A binder at this site on the DUF2190 domain-containing protein had to cover a surface made largely of loops, where small aliphatic side chains lie among polar groups and exposed backbone. The chemical problem was to bury the nonpolar parts without depriving the polar ones of hydrogen-bond partners. All structures and binding changes described here were computed, not measured.

Target sequence: MTDISITSTSVVGDGSGKRSFGTAGEAITAGQAVYLDAAVNKWKLADSDSVVAGANKAGGIALNGAALNQPVVVQVEGDLTINAVLTKGSAYYLSETPGGIQPVADLTSGENVCQLGIAKSTSVLAVRIVAPGVAV

Starting nanobody sequence: EVQVVESGGGLVQPGGSLRLSCAASGFTSSFDILLSGWYRQAPGNQHERVAIIDRVGGTAYPDSVKGRFTISRDNAKNTGYLQMNSLKSEDTAVYYCAAIDFSTEKGKYWGQGTQVTVSS

Predicted complex (target, then binder):
């Protein structure tokens, strides 16, 4: 199905959330879901159907674009304006597309369940990541 | 131990209705952390997911049952439901409930299944 469409230049954190500062382990754009690869201590795109250790549980959502080895700021918790058309009150999940975010309707068999947050409005995602480690 | 148990299956004529129940017990936390689903399997076929309801009430259905099946839950009773209307012979299958408990690592639980048969 369809990941939400994010305009990366319009992604804004609210300044009061929890953030992590780090280094990109691959190319990342703002608004993508990312995980911290503990073996190299770098952020990479998360992917709900990945078999790479840790990759199917996002650690946060990137606030800026970063090329390999460039600085990235990751929103771990708190409100995030992502300039996407969200449905208020709906939960959003890690997608099988690397870095992608999708509604519950688009979860399919074999995808690891990783809730990224709940929409507070049509453009603001309240990031609160919960991943029990099981596929849908 | 968390358990889910299905009930409500049976024999019904085409065009009829059934309501399946999925009773959940043994949770260490409240119901609002569950993502629930209904699946079915006919002989010789793979499992087909027929409904999901997530922690905030969002639902999803495949085209094969959309408009005919409705998933719901009663949080006070820790029970999920699948209302199946306008049943067709191709809906004949064993129906399974599954629940994902977001508070428990690896917390996914399956029921044993309940048979639904749609025939004249």
């Amino acid at each position: 199905m369809t990941d939400i469409s994010i305009t990366s230049t319009s992604v804004v954190g609210d300044g009061s959330g929890k953030r992590s500062f780090g280094t990109a382990g691959e190319a990342i754009t703002a608004g993508q879901a990312v995980y911290l690869d503990a073996a190299v201590n770098k952020w990479k795109l998360a992917d709900s159907d990945s078999v790479v250790a840790g990759a199917n549980k996002a650690g946060g959502i990137a606030l800026n674009g970063a090329a390999l080895n460039q600085p990235v700021v990751v929103q771990v918790e708190g409100d995030l304006t992502i300039n996407a058309v969200l449905t208020k009150g709906s939960a959003y999940y890690l997608s099988e597309t690397p870095g992608g975010i999708q509604p519950v309707a688009d979860l399919t068999s074999g995808e690891n369940v990783c809730q990224l947050g709940i929409a507070k409005s049509t453009s603001v995602l309240a990031v609160r990541i919960v991943a029990p480690g099981v596929a849908v | 131990e968390v358990q889910v148990v299905e009930s409500g299956g049976g024999l019904v004529q085409p065009g009829g209705s059934l309501r399946l129940s999925c009773a959940a017990s043994g949770f260490t936390s409240s119901f609002d952390i569950l993502l629930s689903g209904w699946y079915r399997q006919a002989p010789g076929n793979q499992h087909e997911r027929v409904a999901i309801i997530d922690r905030v009430g969002g639902t999803a259905y495949p085209d094969s049952v959309k408009g005919r099946f409705t998933i719901s839950r009663d949080n006070a009773k820790n029970t999920g439901y699948l209302q199946m209307n306008s049943l067709k012979s191709e809906d004949t299958a064993v129906y399974y409930c599954a629940a994902i408990d977001f508070s428990t690592e690896k917390g996914k639980y399956w029921g044993q299944g309940t048979q639904v048969t749609v025939s004249s």

Residues were numbered sequentially along each chain, not by an antibody convention. Each variant was made from and compared with the reference, the best design up to that point, and its substitutions were carried forward only where stated.

## Position 56

Changing binder Val56 to Pro in CDR2 gave a better predicted binder, which became the reference. Valine had lain against target Ser90, Ala91 and Ile118, whereas proline kept only Ala91. Binder Leu34 gained target Gln115 and Pro132, while binder Arg55 lost its hydrogen bond to Gln115 and binder Phe102 left target Val113 and Pro132. Proline restricts the backbone, so a better loop shape may have outweighed the lost contacts.

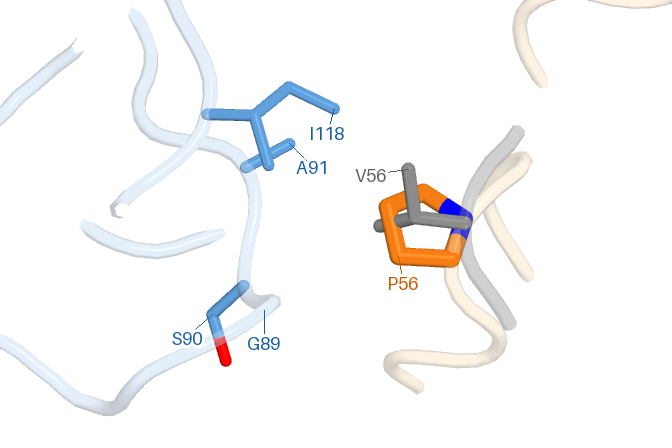
Binder Val56 (gray) to Pro (orange), with target Ser90, Ala91 and Ile118 (blue). Only one of the repeated predictions is pictured each time, with dashes for its possible hydrogen bonds; the description keeps to bonds found in a majority of the models.

## Positions 102 and 106

With Phe102 to Ala and Lys106 to Gly in the binder's CDR3, predicted binding was stronger, and both were retained. Phenylalanine had rested on target Val130, whereas alanine only grazed Val130 and Pro132. Glycine preserved the main-chain hydrogen bond with target Pro132 but gave up lysine's bond to the Gly133 backbone. Neither large side chain appeared necessary, although their separate effects were unresolved.

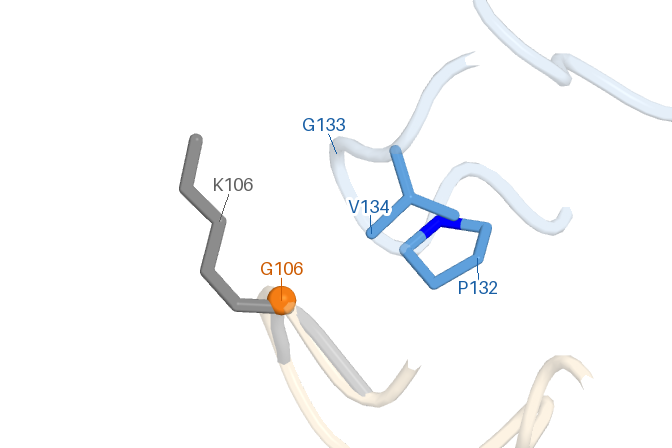
Binder Lys106 to Gly, with target Pro132, Gly133 and Val134.

## Positions 54 and 100

The variant combining Asp54 to Phe in CDR2 with Ile100 to Tyr in CDR3 came out far behind in the prediction. Aspartate had hydrogen-bonded to target Tyr93 and lain against Tyr93 and Val104, while isoleucine had contacted target Val134. The variant could not be placed reliably, so crowding by either new ring remained a conjecture.

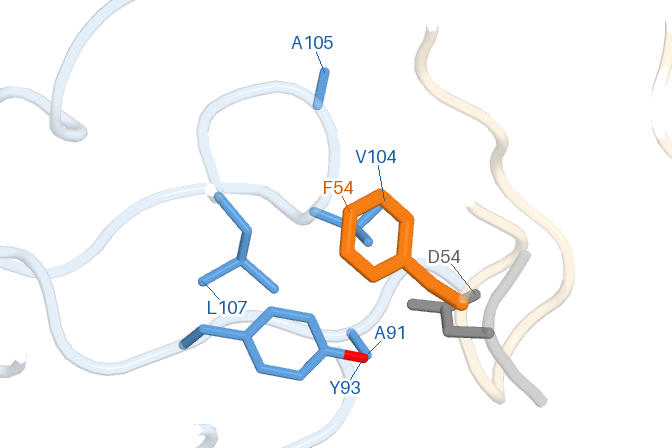
Binder Asp54 to Phe, laid onto the reference pose, with target Tyr93 and Val104.

## Position 54

Binder Asp54 to Gln, made alone, left predicted binding much weaker. Glutamine still hydrogen-bonded to target Tyr93 and touched Val104, but leaned on Ala91 in place of Tyr93. Binder Tyr39 and Ile52 lost their packing against target Val136 and Leu107, respectively. The hydrogen bond was evidently insufficient, and aspartate's shorter reach or its charge may have mattered.

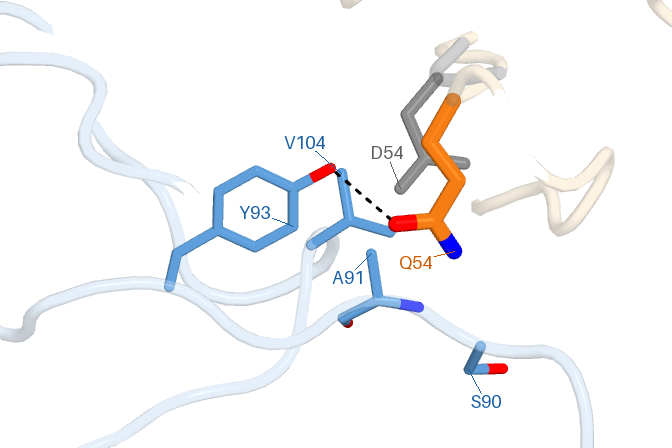
Binder Asp54 to Gln, with target Ala91, Tyr93 and Val104.

## Positions 35 and 54

Leu35 to Tyr in CDR1, together with Asp54 to Val, produced a much poorer predicted binder. Binder residue 35 shifted from target Val113 to Val136. Valine stayed against target Tyr93 and Val104, but its side chain could not hydrogen-bond. Binder Leu34 and Ile100 took up contact with Val113, while binder Tyr39 and Ile52 again lost packing. Either substitution could have been responsible.

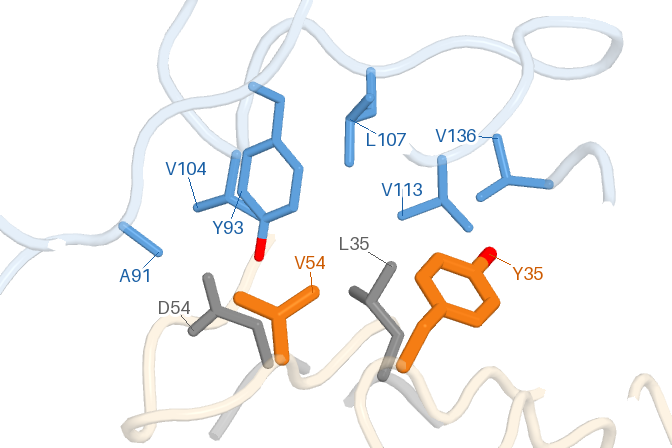
Binder Asp54 to Val and Leu35 to Tyr, with target Tyr93, Val104, Val113 and Val136.

## Position 58

The variant carrying Gly58 to Tyr in CDR2 was predicted to bind worse. Glycine had scarcely reached target Val104, whereas tyrosine met target Thr87 and Ser90 and hydrogen-bonded to the Lys88 backbone. These added contacts did not explain the decline; the loop may have needed glycine's conformational freedom.

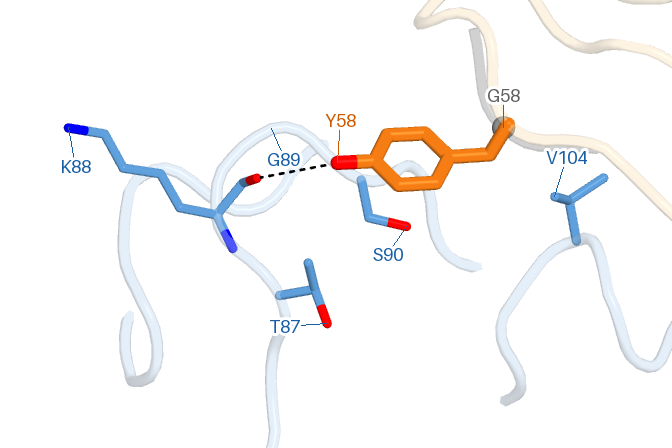
Binder Gly58 to Tyr, with target Thr87, Lys88 and Ser90.

## Position 60

Binder Ala60 to Gly in CDR2 left predicted binding about the same, and the reference stood. Without the methyl group, contact with target Ala105 became marginal, and binder Ile52 also parted from target Leu107. Both contacts seemed dispensable.

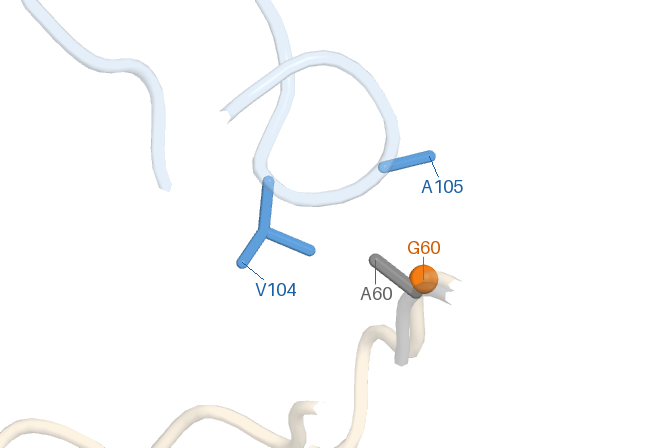
Binder Ala60 to Gly, with target Val104 and Ala105.

## Positions 33 and 35

Ile33 to Leu and Leu35 to Ile, both in the binder's CDR1, came out ahead in the prediction and entered the reference. Residue 33 had no persistent target contact in either form, and residue 35 remained on target Val113. Binder framework Arg49 gained packing against target Thr108 and Val136, while binder Leu34 and Tyr39 lost theirs against target Gln115 and Val136, respectively. Altered side-chain branching may have reseated the binder.

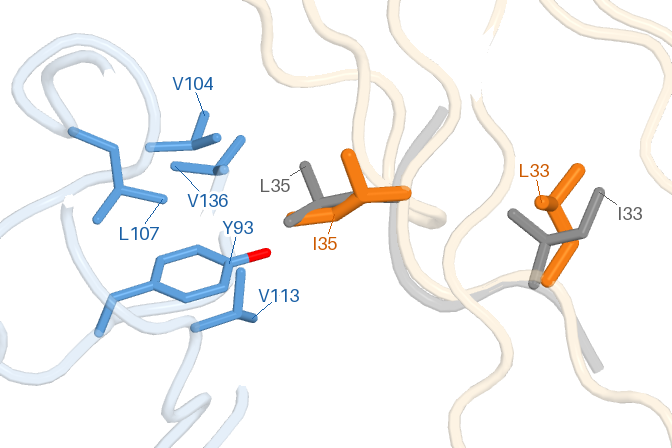
Binder Leu35 to Ile and Ile33 to Leu, with target Val113 and Val136.

## Positions 35 and 100

After binder Ile35 to Lys and Ile100 to Leu, predicted binding was far weaker. The isoleucines had covered target Val113 and Val134, but the variant adopted a different pose. Lysine formed salt bridges with target Asp47 and Asp49, and leucine lay against target Glu96. A charge may have been unwelcome beside nonpolar Val113, though lysine's effect was not isolated.

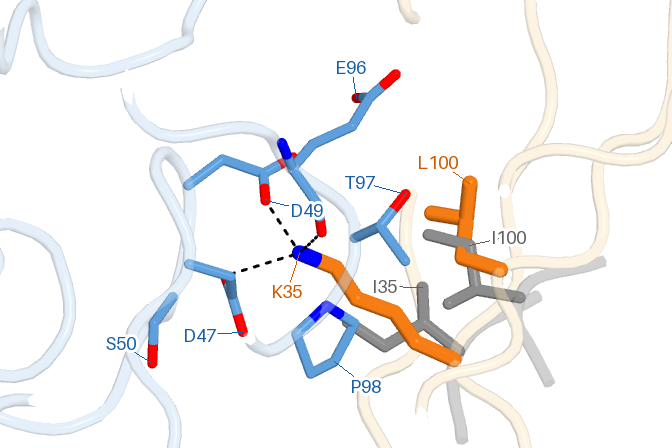
Binder Ile35 to Lys and Ile100 to Leu, with the reference laid onto the new pose near target Asp47, Asp49 and Glu96.

## Position 34

Leu34 to Tyr in CDR1 made a much poorer predicted binder. Leucine had sat against target Val130 and Pro132, and tyrosine found no lasting contact. This nonpolar patch probably suited an aliphatic side chain better than a larger ring bearing a hydroxyl.

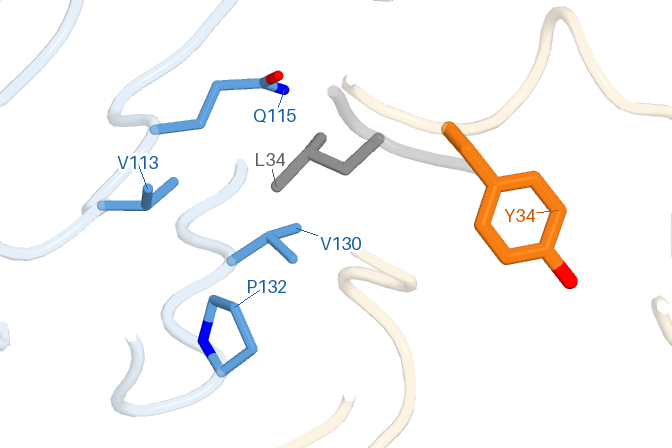
Binder Leu34 to Tyr, with target Val130 and Pro132.

## Positions 34 and 101

Pairing binder Leu34 to Phe with Asp101 to Glu in CDR3 weakened predicted binding. Phenylalanine kept target Val130 and Pro132 and also reached Tyr93, Val113 and Gln115. Either acid at binder position 101 only brushed Pro132. The broader contact did not account for the loss, which could not be assigned to one substitution.

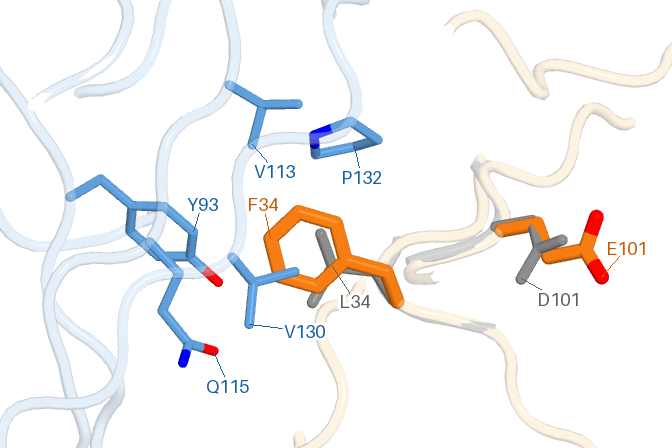
Binder Leu34 to Phe and Asp101 to Glu, with target Tyr93, Val113, Val130 and Pro132.

## Positions 35 and 54

With Ile35 to Met and Asp54 to Ile, the nanobody was predicted to bind far worse. Methionine lost hold of target Val113, and isoleucine touched target Tyr93 and Val104 without aspartate's hydrogen bond. Binder Arg49 and Pro56 also lost packing, although binder Arg55 and Ile100 gained contacts. The result fitted a preference for Asp54, but methionine may have contributed.

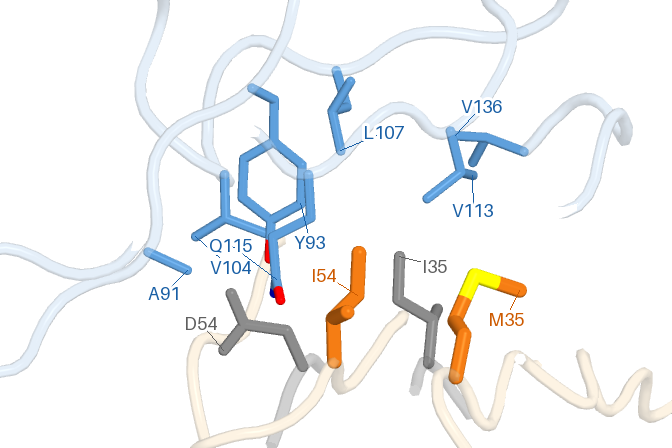
Binder Asp54 to Ile and Ile35 to Met, with target Tyr93, Val104 and Val113.

## Positions 35 and 108

Ile35 to Arg, with Lys108 to Thr in CDR3, put the nanobody far behind in the prediction. In the reference, isoleucine had covered target Val113, while lysine had lain along target Val134 and hydrogen-bonded to the Ala135 backbone. No dependable pose emerged. Arginine's charge and threonine's short reach were both plausible causes.

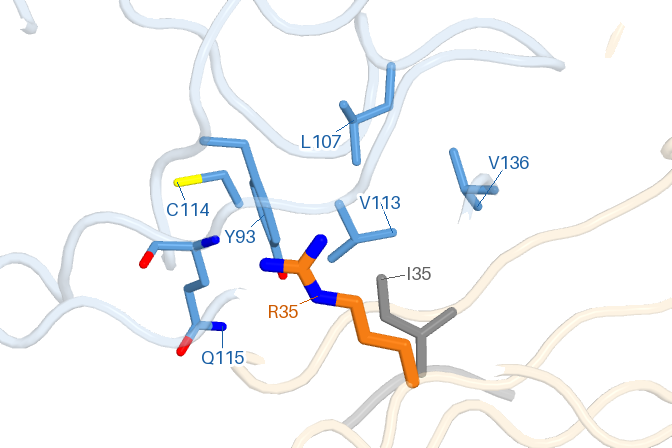
Binder Ile35 to Arg, laid onto the reference pose, with target Tyr93, Val113 and Val136.

## Positions 52 and 108

Ile52 to Met in CDR2 and Lys108 to Val yielded a poorer predicted binder. Methionine kept target Val136 and added Leu107. Valine kept target Val134 but lost the bond to the Ala135 backbone, and binder Arg49 lost packing against target Thr108 and Val136. These losses may have outweighed methionine's added contact.

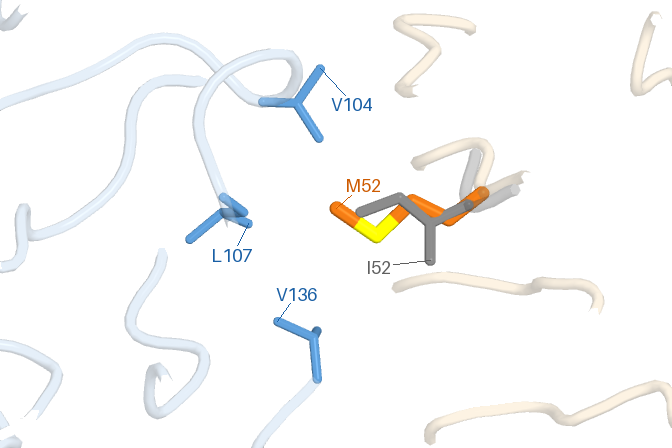
Binder Ile52 to Met, with target Leu107 and Val136.

## Positions 35 and 60

The variant with Ile35 to Phe and Ala60 to Gly came out behind in the prediction. Phenylalanine remained on target Val113, while glycine hardly met target Ala105. Among other shifts, binder Ile52 moved from target Val136 to Val104, and binder Arg49 lost target Thr108. Because Ala60 to Gly had been neutral earlier, the bulkier ring was the likelier cause.

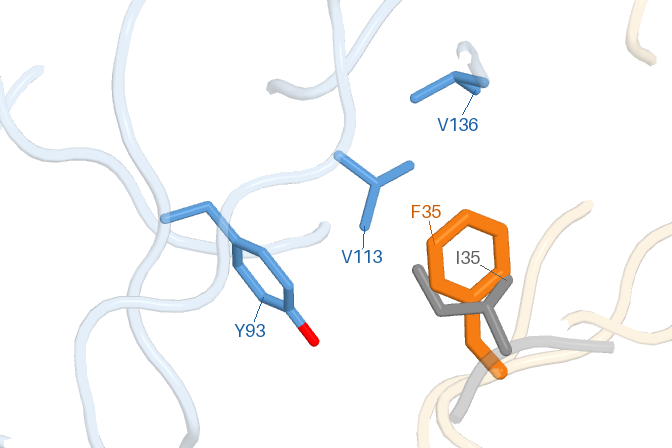
Binder Ile35 to Phe, with target Tyr93, Val113 and Val136.

## Positions 56 and 102

Binder Pro56 to Val and Ala102 to Ile made predicted binding much weaker. Valine regained target Ser90 and Ile118, and isoleucine settled on target Val130 and Pro132, where alanine had made little contact. However, binder Leu34 lost that same patch and binder Ile35 left target Val113. Isoleucine may have displaced CDR1, or removing proline may have shifted it.

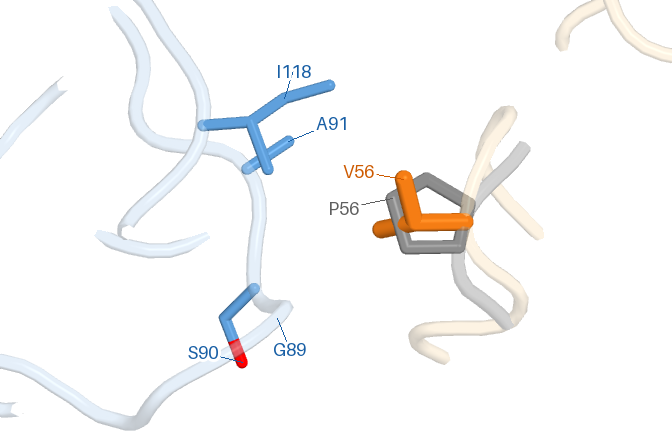
Binder Pro56 to Val, with target Ser90, Ala91 and Ile118.

## Positions 33 and 60

With binder Leu33 to Ile and Ala60 to Gly, predicted binding was essentially unchanged, and neither was kept. Residue 33 still lacked a stable contact, and glycine again only skimmed target Ala105. Binder Arg49 lost packing, while binder Ile35 and Ile52 gained target Tyr93 and Val104, respectively. This tolerance suggested that the earlier CDR1 gain had come mainly from Ile35.

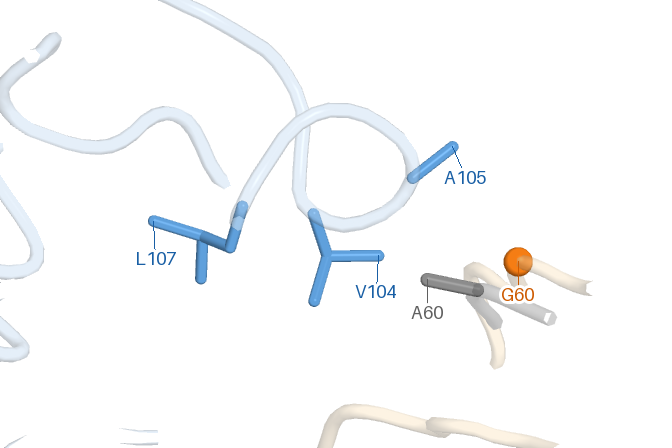
Binder Ala60 to Gly, with target Val104, Ala105 and Leu107.

## The final design

The best design carried Ile33 to Leu, Leu35 to Ile, Val56 to Pro, Phe102 to Ala and Lys106 to Gly. It was predicted to bind far better than the start, with a confidently modelled interface.

Final sequence: EVQVVESGGGLVQPGGSLRLSCAASGFTSSFDLLISGWYRQAPGNQHERVAIIDRPGGTAYPDSVKGRFTISRDNAKNTGYLQMNSLKSEDTAVYYCAAIDASTEGGKYWGQGTQVTVSS

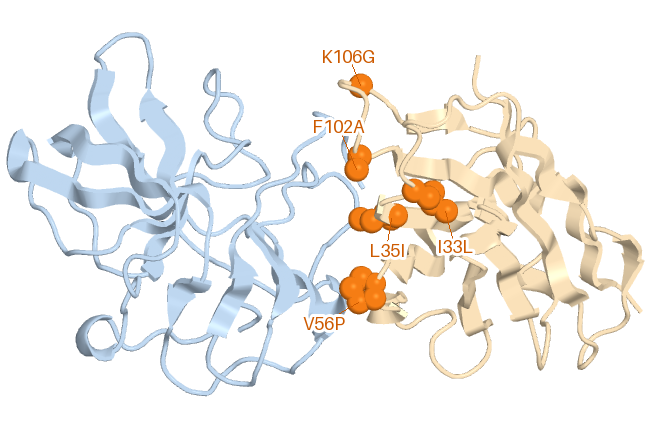
The final complex, with the target pale blue, the binder pale orange and side chains differing from the start as orange spheres.

The predictions favored aliphatic binder side chains on the target's nonpolar loop residues: Leu34 on Val130 and Pro132, Ile35 on Val113, Ile52 on Val136 and Ile100 on Val134. Among polar binder residues, Asp54, bonded to target Tyr93, had the clearest support. Binder Tyr39, Arg49, Gly106 and Lys108 hydrogen-bonded to the target backbone, and binder Glu105 paired with target Lys57, though none was tested alone.

The predictions also favored proline at binder position 56, glycine at 58 and, jointly, small residues at 102 and 106, while 33 and 60 tolerated conservative changes. They disfavored variants that replaced Asp54 or Lys108, put rings at 34, or put long, charged or aromatic side chains at 35, although much of that evidence came from paired substitutions.